User: A tryptophan on one strand of ribosomal silencing factor RsfS lies against the first helix of this two-helix minibinder.

Target, RsfS: MTEMNKNSSQPVQNDTSAGKDKVRSTELARLAISALEDKKAEDVRVIDIEEVSVLADYFIIATGNNRTQVQAMADEVEMRLGKAGAAPRQIEGYQAANWILLDFGDVIIHLFDAQNRLFYDLERIWKDGTQIDPDAL

Starting binder: SSERERRIAELLERREFMKRFLRFLRRWIERLRRAGASEEKIEPLERVYREDEEAFREFEKELERELQ

In silico complex, binder last:
Amino acid sequence: MTEMNKNSSQPVQNDTSAGKDKVRSTELARLAISALEDKKAEDVRVIDIEEVSVLADYFIIATGNNRTQVQAMADEVEMRLGKAGAAPRQIEGYQAANWILLDFGDVIIHLFDAQNRLFYDLERIWKDGTQIDPDAL
Amino acid sequence: SSERERRIAELLERREFMKRFLRFLRRWIERLRRAGASEEKIEPLERVYREDEEAFREFEKELERELQ
Repeated sequence: MTEMNKNSSQPVQNDTSAGKDKVRSTELARLAISALEDKKAEDVRVIDIEEVSVLADYFIIATGNNRTQVQAMADEVEMRLGKAGAAPRQIEGYQAANWILLDFGDVIIHLFDAQNRLFYDLERIWKDGTQIDPDAL
Repeated sequence: SSERERRIAELLERREFMKRFLRFLRRWIERLRRAGASEEKIEPLERVYREDEEAFREFEKELERELQ
């Protein structure tokens, strides 16, 4: 029985075991970023929100040029994280693909088509979070 | 005209997008409350929700004028 497969959305409220969960969520975030880059995602943003939200460690936001690319980005993220043992708790908006939400618990991923990315600045929600250079994670 | 019709369709799609965002943020706030998050952590999100709700109402006034 492993403890790491479920700790994603509710840190067992910031005790010492949370350090193990952060290593896992960072690993998942790296895989998601790699998947997005391989699918030529644009404007990939990573925000460490652990200090401002008990629900998750990372918010990832990325842009595709069209709906088909946004779906391909979501498919690749889901596939790679699935191979690493992480199933999404929820996927929203896949069919319309103007905004796809992938909720993996500790890692939350928002994928937009280019038209909608410029109208909504999701970073406003987490402006007190720590912006992470995707290349440094 | 077909240009006006296309503009209206784009506005309607944006309307649904904005509604979905408000729903997402409300759900996120509710999850934080169930998890015992402090008001210090929740209040900034409630402020964003109120600001976006106001922006949505102003957008709906604009859309209504365009549909006229």

What surrounds that tryptophan?

Expert: It is the target's Trp99, part of a largely hydrophobic surface that includes Leu55, Phe59, Phe112, Tyr120 and Trp126, with charged residues such as Glu92 and Arg124 alongside. Every structure and change in binding described here is computed, not measured. Each step tests one swap in the template, the best design so far.

User: Estimate whether R31E, in the first helix, improves, impairs or maintains binding.

Expert: It likely maintains it. Arg31 forms a salt bridge with the target's Asp103 but also sits near the positive Arg89. Glu31 has neither interaction and still rests on target Leu55. The lost attraction and relieved repulsion may cancel. The template keeps arginine.

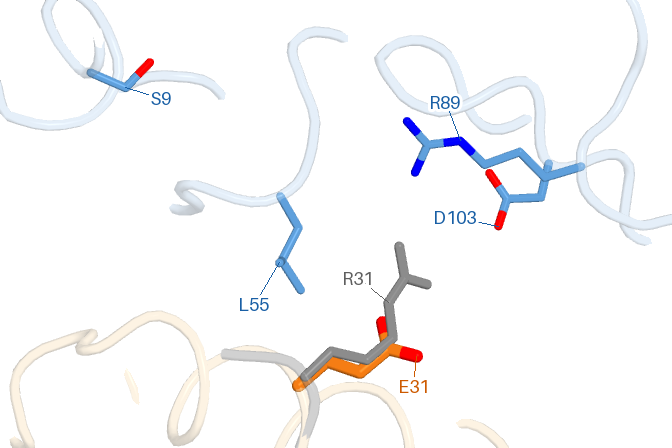
R31E near target Leu55, Arg89 and Asp103, with the old side chain gray, the new one orange and target residues blue. The close-ups each come from a single predicted structure, whose polar contacts are dashed; some don't hold up in repeat predictions, and the text doesn't count them.

User: What is the verdict on W28F, a turn earlier: tighter, looser or the same?

Expert: Looser, by prediction. Trp28 spans the target's Leu55, Phe59, Ile108 and Trp126. Phenylalanine loses Phe59, which suggests that this hydrophobic patch needs the reach of the larger ring. Tryptophan stays.

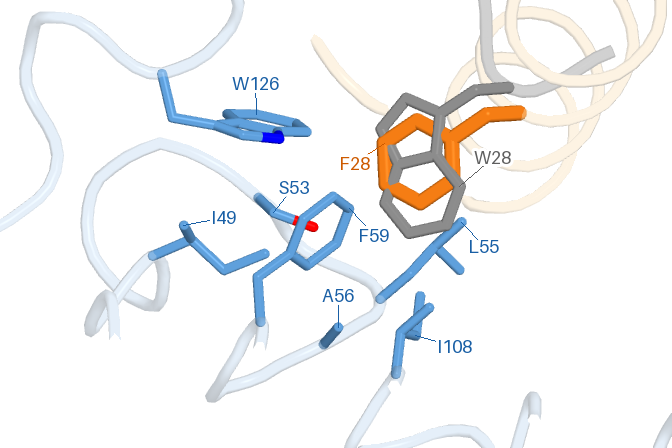
W28F among target Leu55, Phe59, Ile108 and Trp126.

User: Is E13F, earlier in that helix, worth synthesizing for tighter binding?

Expert: No, it is predicted to bind far worse. Glu13 only grazes the target's Asn98, and Phe13 only grazes Asn116. A hydrophobic ring may be unwelcome at this polar edge, but such faint contacts don't explain so large a drop.

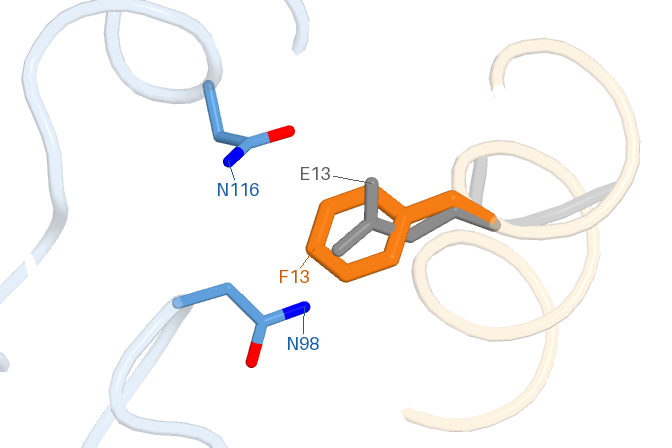
E13F beside target Asn98 and Asn116.

User: True or false: F24N, midway along the first helix, would impair recognition.

Expert: False; predicted recognition stays steady. Phe24 lies against the target's Phe59, Trp99, Leu101 and His110. Asn24 gives up that packing but hydrogen-bonds to target Glu92, which also gains a salt bridge with binder Arg20. These polar links may compensate. The template is unchanged.

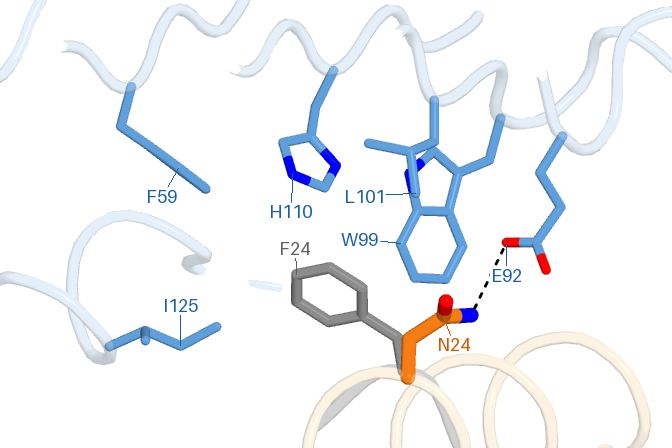
F24N with target Phe59, Glu92, Trp99, Leu101 and His110.

User: Is F17H, in the same helix, an improvement over the template?

Expert: No, it is a predicted setback. Phe17 nestles among the target's Trp99, Phe112, Asn116 and Tyr120. Histidine hydrogen-bonds to Asn98 and touches Asn116 and Leu118, but leaves the aromatic residues. The new bond seems a poor trade for that ring packing.

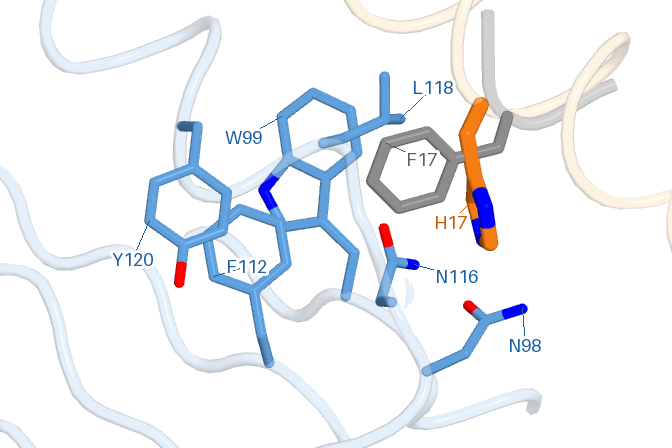
F17H with target Asn98, Trp99, Phe112, Asn116, Leu118 and Tyr120.

User: With R20N, a turn further on, would the complex be more or less stable?

Expert: Much less stable, according to the prediction. Arg20 lies along the target's Trp99 and hydrogen-bonds to the backbone of both Glu92 and Trp99. Asparagine still touches the tryptophan but loses those bonds, probably because it is too short. Arginine stays.

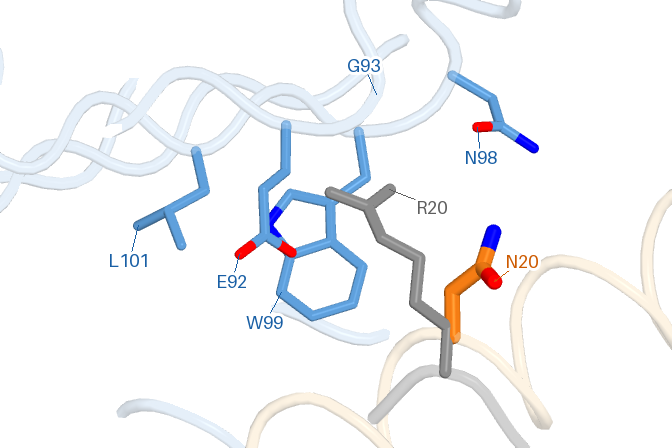
R20N beside target Glu92 and Trp99.

User: Does F21M, next door, improve, impair or maintain binding?

Expert: It is predicted to improve binding greatly. Phe21 contacts the target's Trp99, Tyr120, Leu122 and Ile125, and methionine trades Ile125 for Phe112. Binder Phe17 and Met18 also reach target Phe119, while binder Trp28 reaches Ala56. A flexible hydrophobic chain may fit this cluster better than a rigid ring, letting the helix settle. The F21M design becomes the template.

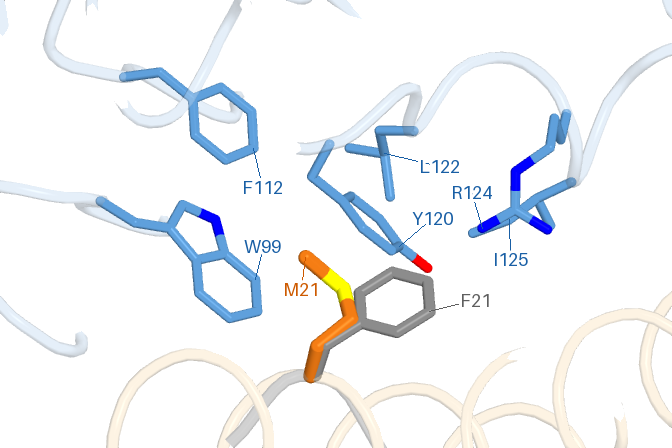
F21M among target Trp99, Phe112, Tyr120, Leu122 and Ile125.

User: On that template, is R20Y tighter, looser or the same?

Expert: Far looser, as modelled. Tyrosine stays against the target's Trp99 and hydrogen-bonds to His110, but lacks arginine's bond to the Trp99 backbone and its contact with Glu92. Binder Met21 and Phe24 both come off Trp99, so the ring seems to disturb its neighbours too.

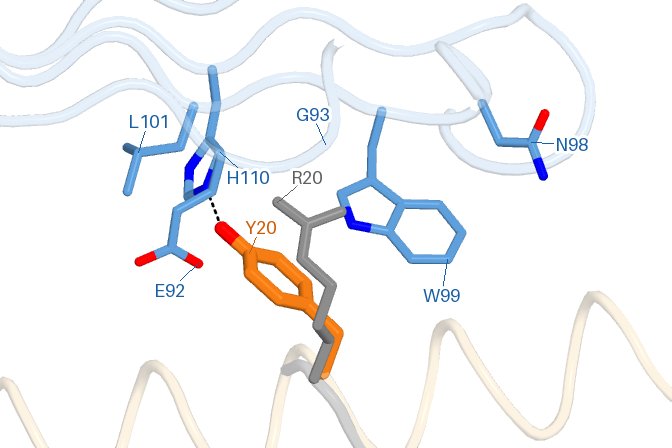
R20Y with target Glu92, Trp99 and His110.

User: Is D52A, in the second helix, worth making if I want tighter binding?

Expert: No, it is expected to bind worse. Asp52 hydrogen-bonds to the target's Tyr120 and forms a salt bridge with Arg124. Alanine makes no lasting contact, and binder Phe17 and Met18 lose target Phe119. The carboxylate appears to anchor this side of the interface, and it stays.

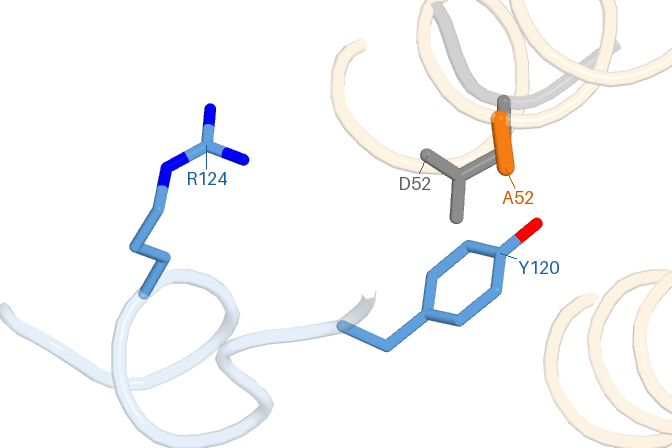
D52A facing target Tyr120 and Arg124.

User: Back in the first helix, F17Q would impair recognition. True or false?

Expert: True, and the predicted loss is large. Gln17 hydrogen-bonds to the target's Asn98 and, through its backbone, to Tyr120. It still touches Trp99 but gives up phenylalanine's contacts with Phe112, Asn116 and Phe119. As with histidine, polar bonds apparently cannot replace a hydrophobic ring here.

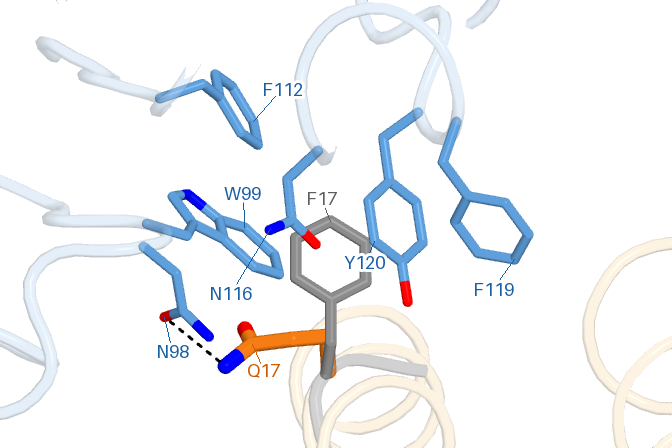
F17Q with target Asn98, Trp99, Phe112, Asn116, Phe119 and Tyr120.

User: Does L32M, near the end of the first helix, improve on the template?

Expert: Yes, it is a predicted improvement. Leu32 touches Ser53 and Leu55 in a target loop, and methionine adds Val54. Binder Ala37 also meets Val54, and binder Trp28 trades target Ala56 for Phe59. The longer, unbranched chain plausibly follows the loop more closely. The template now carries F21M+L32M.

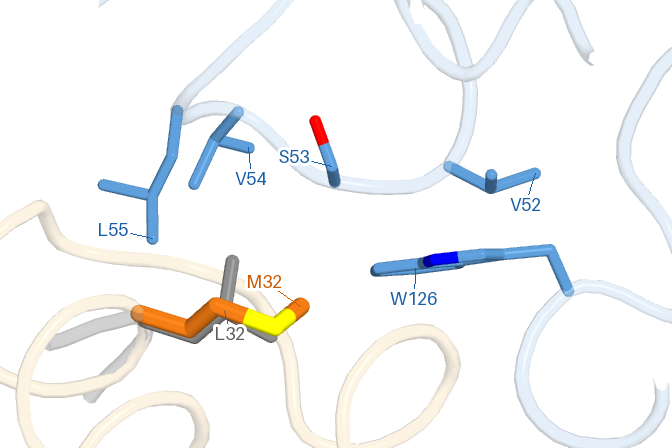
L32M against target Ser53, Val54 and Leu55.

User: If F24E goes in, is the complex more or less stable?

Expert: Less stable, by prediction. Of Phe24's target partners, glutamate keeps only Trp99, and it brings a negative charge close to Glu92. Binder Met21 and Trp28 lose some packing too. Since neutral asparagine is tolerated in the starting design, charge is a likelier culprit than loss of the ring alone.

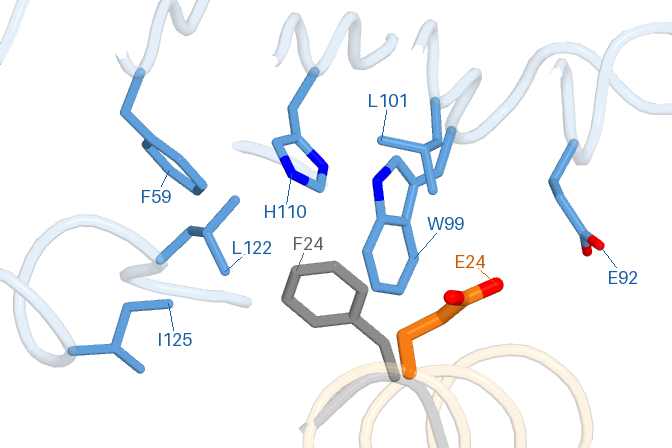
F24E with target Phe59, Glu92, Trp99, Leu101 and His110.

User: What is your estimate for E10L, early in the first helix?

Expert: It likely maintains binding. Neither glutamate nor leucine has a lasting target contact here, so the added hydrophobic surface has nothing to cover. Binder Arg20 gains a salt bridge with target Glu92, to no evident benefit. The template stands.

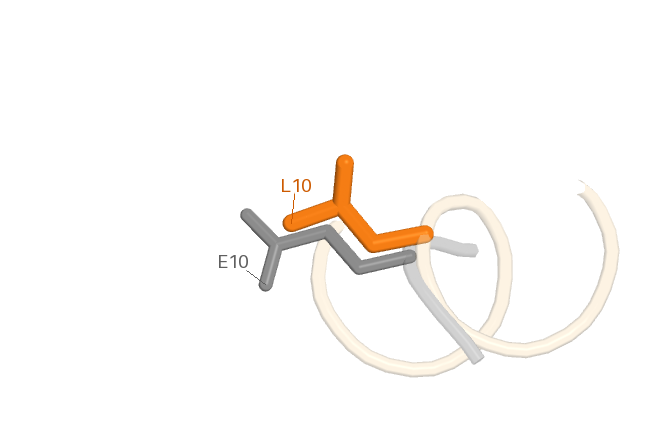
E10L, with no target residue near enough to be drawn.

User: And the verdict on R20H: tighter, looser or the same?

Expert: The prediction is looser. Histidine touches the target's Trp99 but loses the backbone hydrogen bonds to Glu92 and Trp99. Asparagine and tyrosine lack such bonds too, which points to arginine's long reach and donor-rich tip as what this position needs.

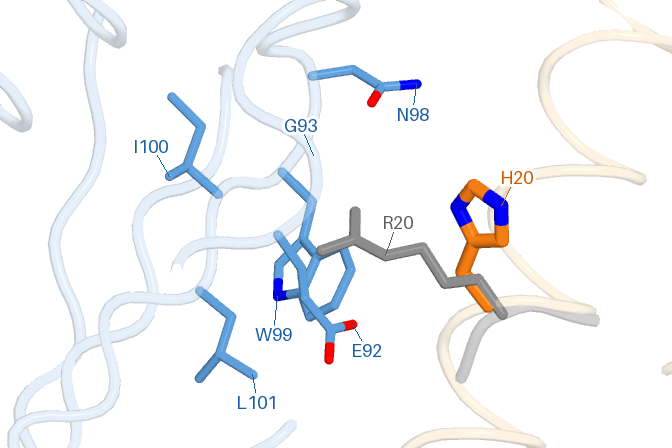
R20H beside target Glu92 and Trp99.

User: Would M21Y be worth synthesizing for tighter binding?

Expert: No, its predicted binding is worse. Tyrosine keeps methionine's contacts with the target's Trp99 and Leu122 but loses Phe112 and Tyr120. Both rings tried here trail methionine, which supports the idea that the space suits a slim, flexible chain. Met21 stays.

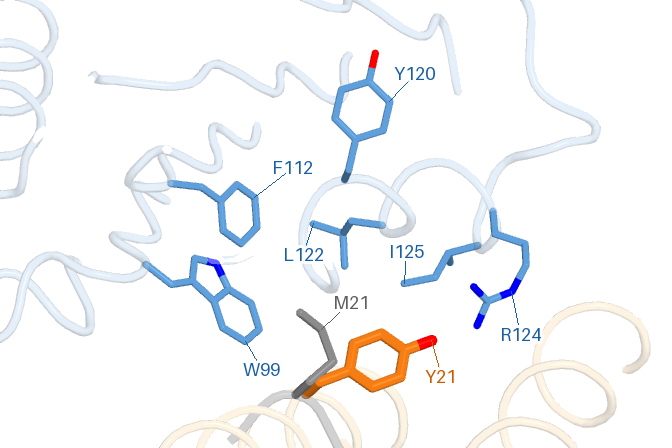
M21Y among target Trp99, Phe112, Tyr120 and Leu122.

User: True or false: R27F, also in the first helix, would impair recognition.

Expert: False; modelled recognition holds steady. Arg27's salt bridge with the target's Glu92 disappears, and phenylalanine finds no stable partner. Binder Arg20 forms its own salt bridge with Glu92, which may cover the loss. The swap is not carried forward.

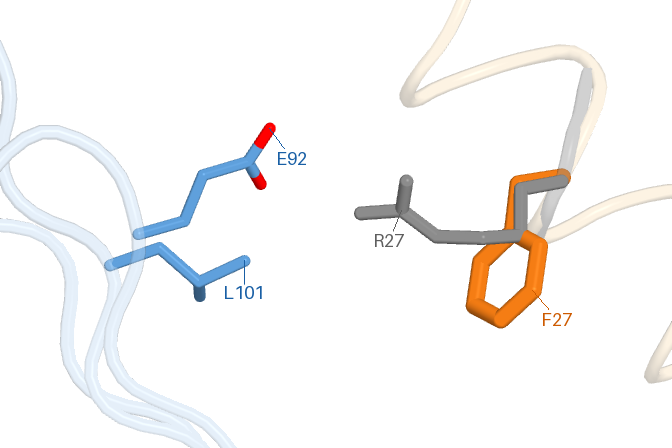
R27F near target Glu92 and Leu101.

User: Is M32E an improvement over the template?

Expert: No, it is predicted to be on par. Like methionine, glutamate lies against the target's Ser53 and Leu55. It replaces the packing on Val54 with hydrogen bonds to Ser53 and the Val54 backbone. This loop seems to accept a long, unbranched chain of either chemistry. The template keeps methionine.

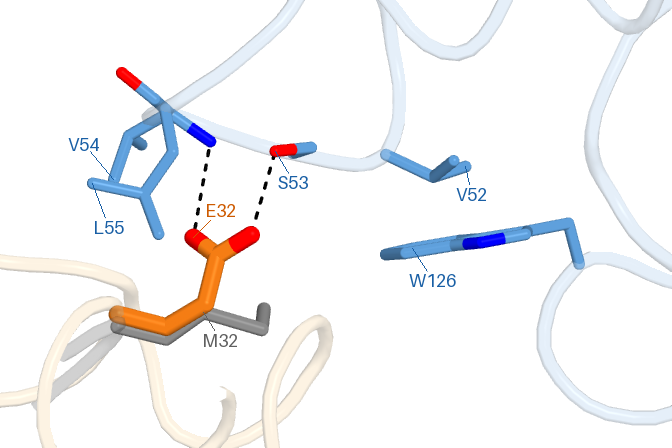
M32E against target Ser53, Val54 and Leu55.

User: With L45V in the second helix, is the complex more or less stable?

Expert: About equally stable, as computed. Leucine and valine both rest on the target's Trp126, so the smaller hydrophobic side chain seems sufficient. Binder Met32 loses target Val54 without apparent cost. Leucine is retained.

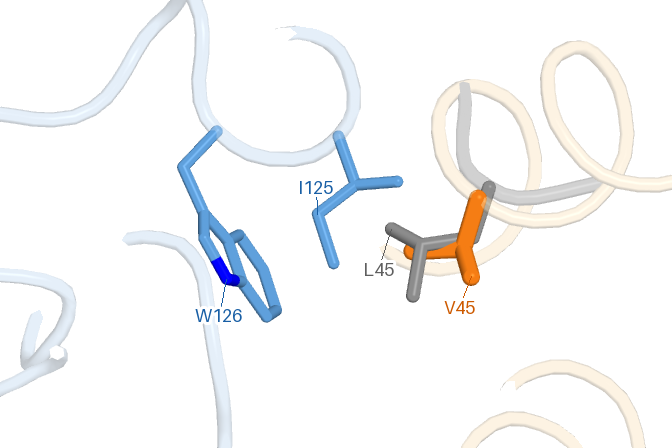
L45V beside target Ile125 and Trp126.

User: Which design comes out best?

Expert: The one carrying F21M+L32M. It is predicted to bind far better than the start, and its interface is modelled with confidence.

Final binder: SSERERRIAELLERREFMKRMLRFLRRWIERMRRAGASEEKIEPLERVYREDEEAFREFEKELERELQ

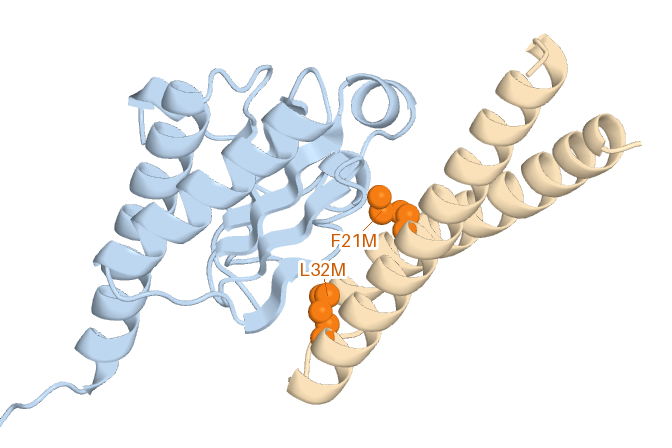
The whole final complex, with the target pale blue, the binder pale orange and the swapped side chains, Met21 and Met32, as orange spheres.

User: What does this target want from a binder?

Expert: The predictions favor a hydrophobic helix face secured by well-placed polar side chains. On the binder, that means phenylalanine at 17 and flexible methionine at 21 against the target's Trp99, Phe112 and Tyr120, and tryptophan at 28 across Leu55, Phe59, Ile108 and Trp126. Binder Arg20 supplies hydrogen bonds to the target backbone at Glu92 and Trp99, and binder Asp52 holds Tyr120 and Arg124. At binder position 32, a long, unbranched methionine or glutamate suits the target loop from Ser53 to Leu55.

The predictions disfavor replacing binder Arg20 or Asp52, polar side chains at 17, rings at 21, a smaller ring at 28, phenylalanine at 13, and a negative charge at 24 beside target Glu92. Position 24 accepts asparagine in the starting design, and positions 10, 27, 31 and 45 each tolerate the swap tried, with no predicted gain.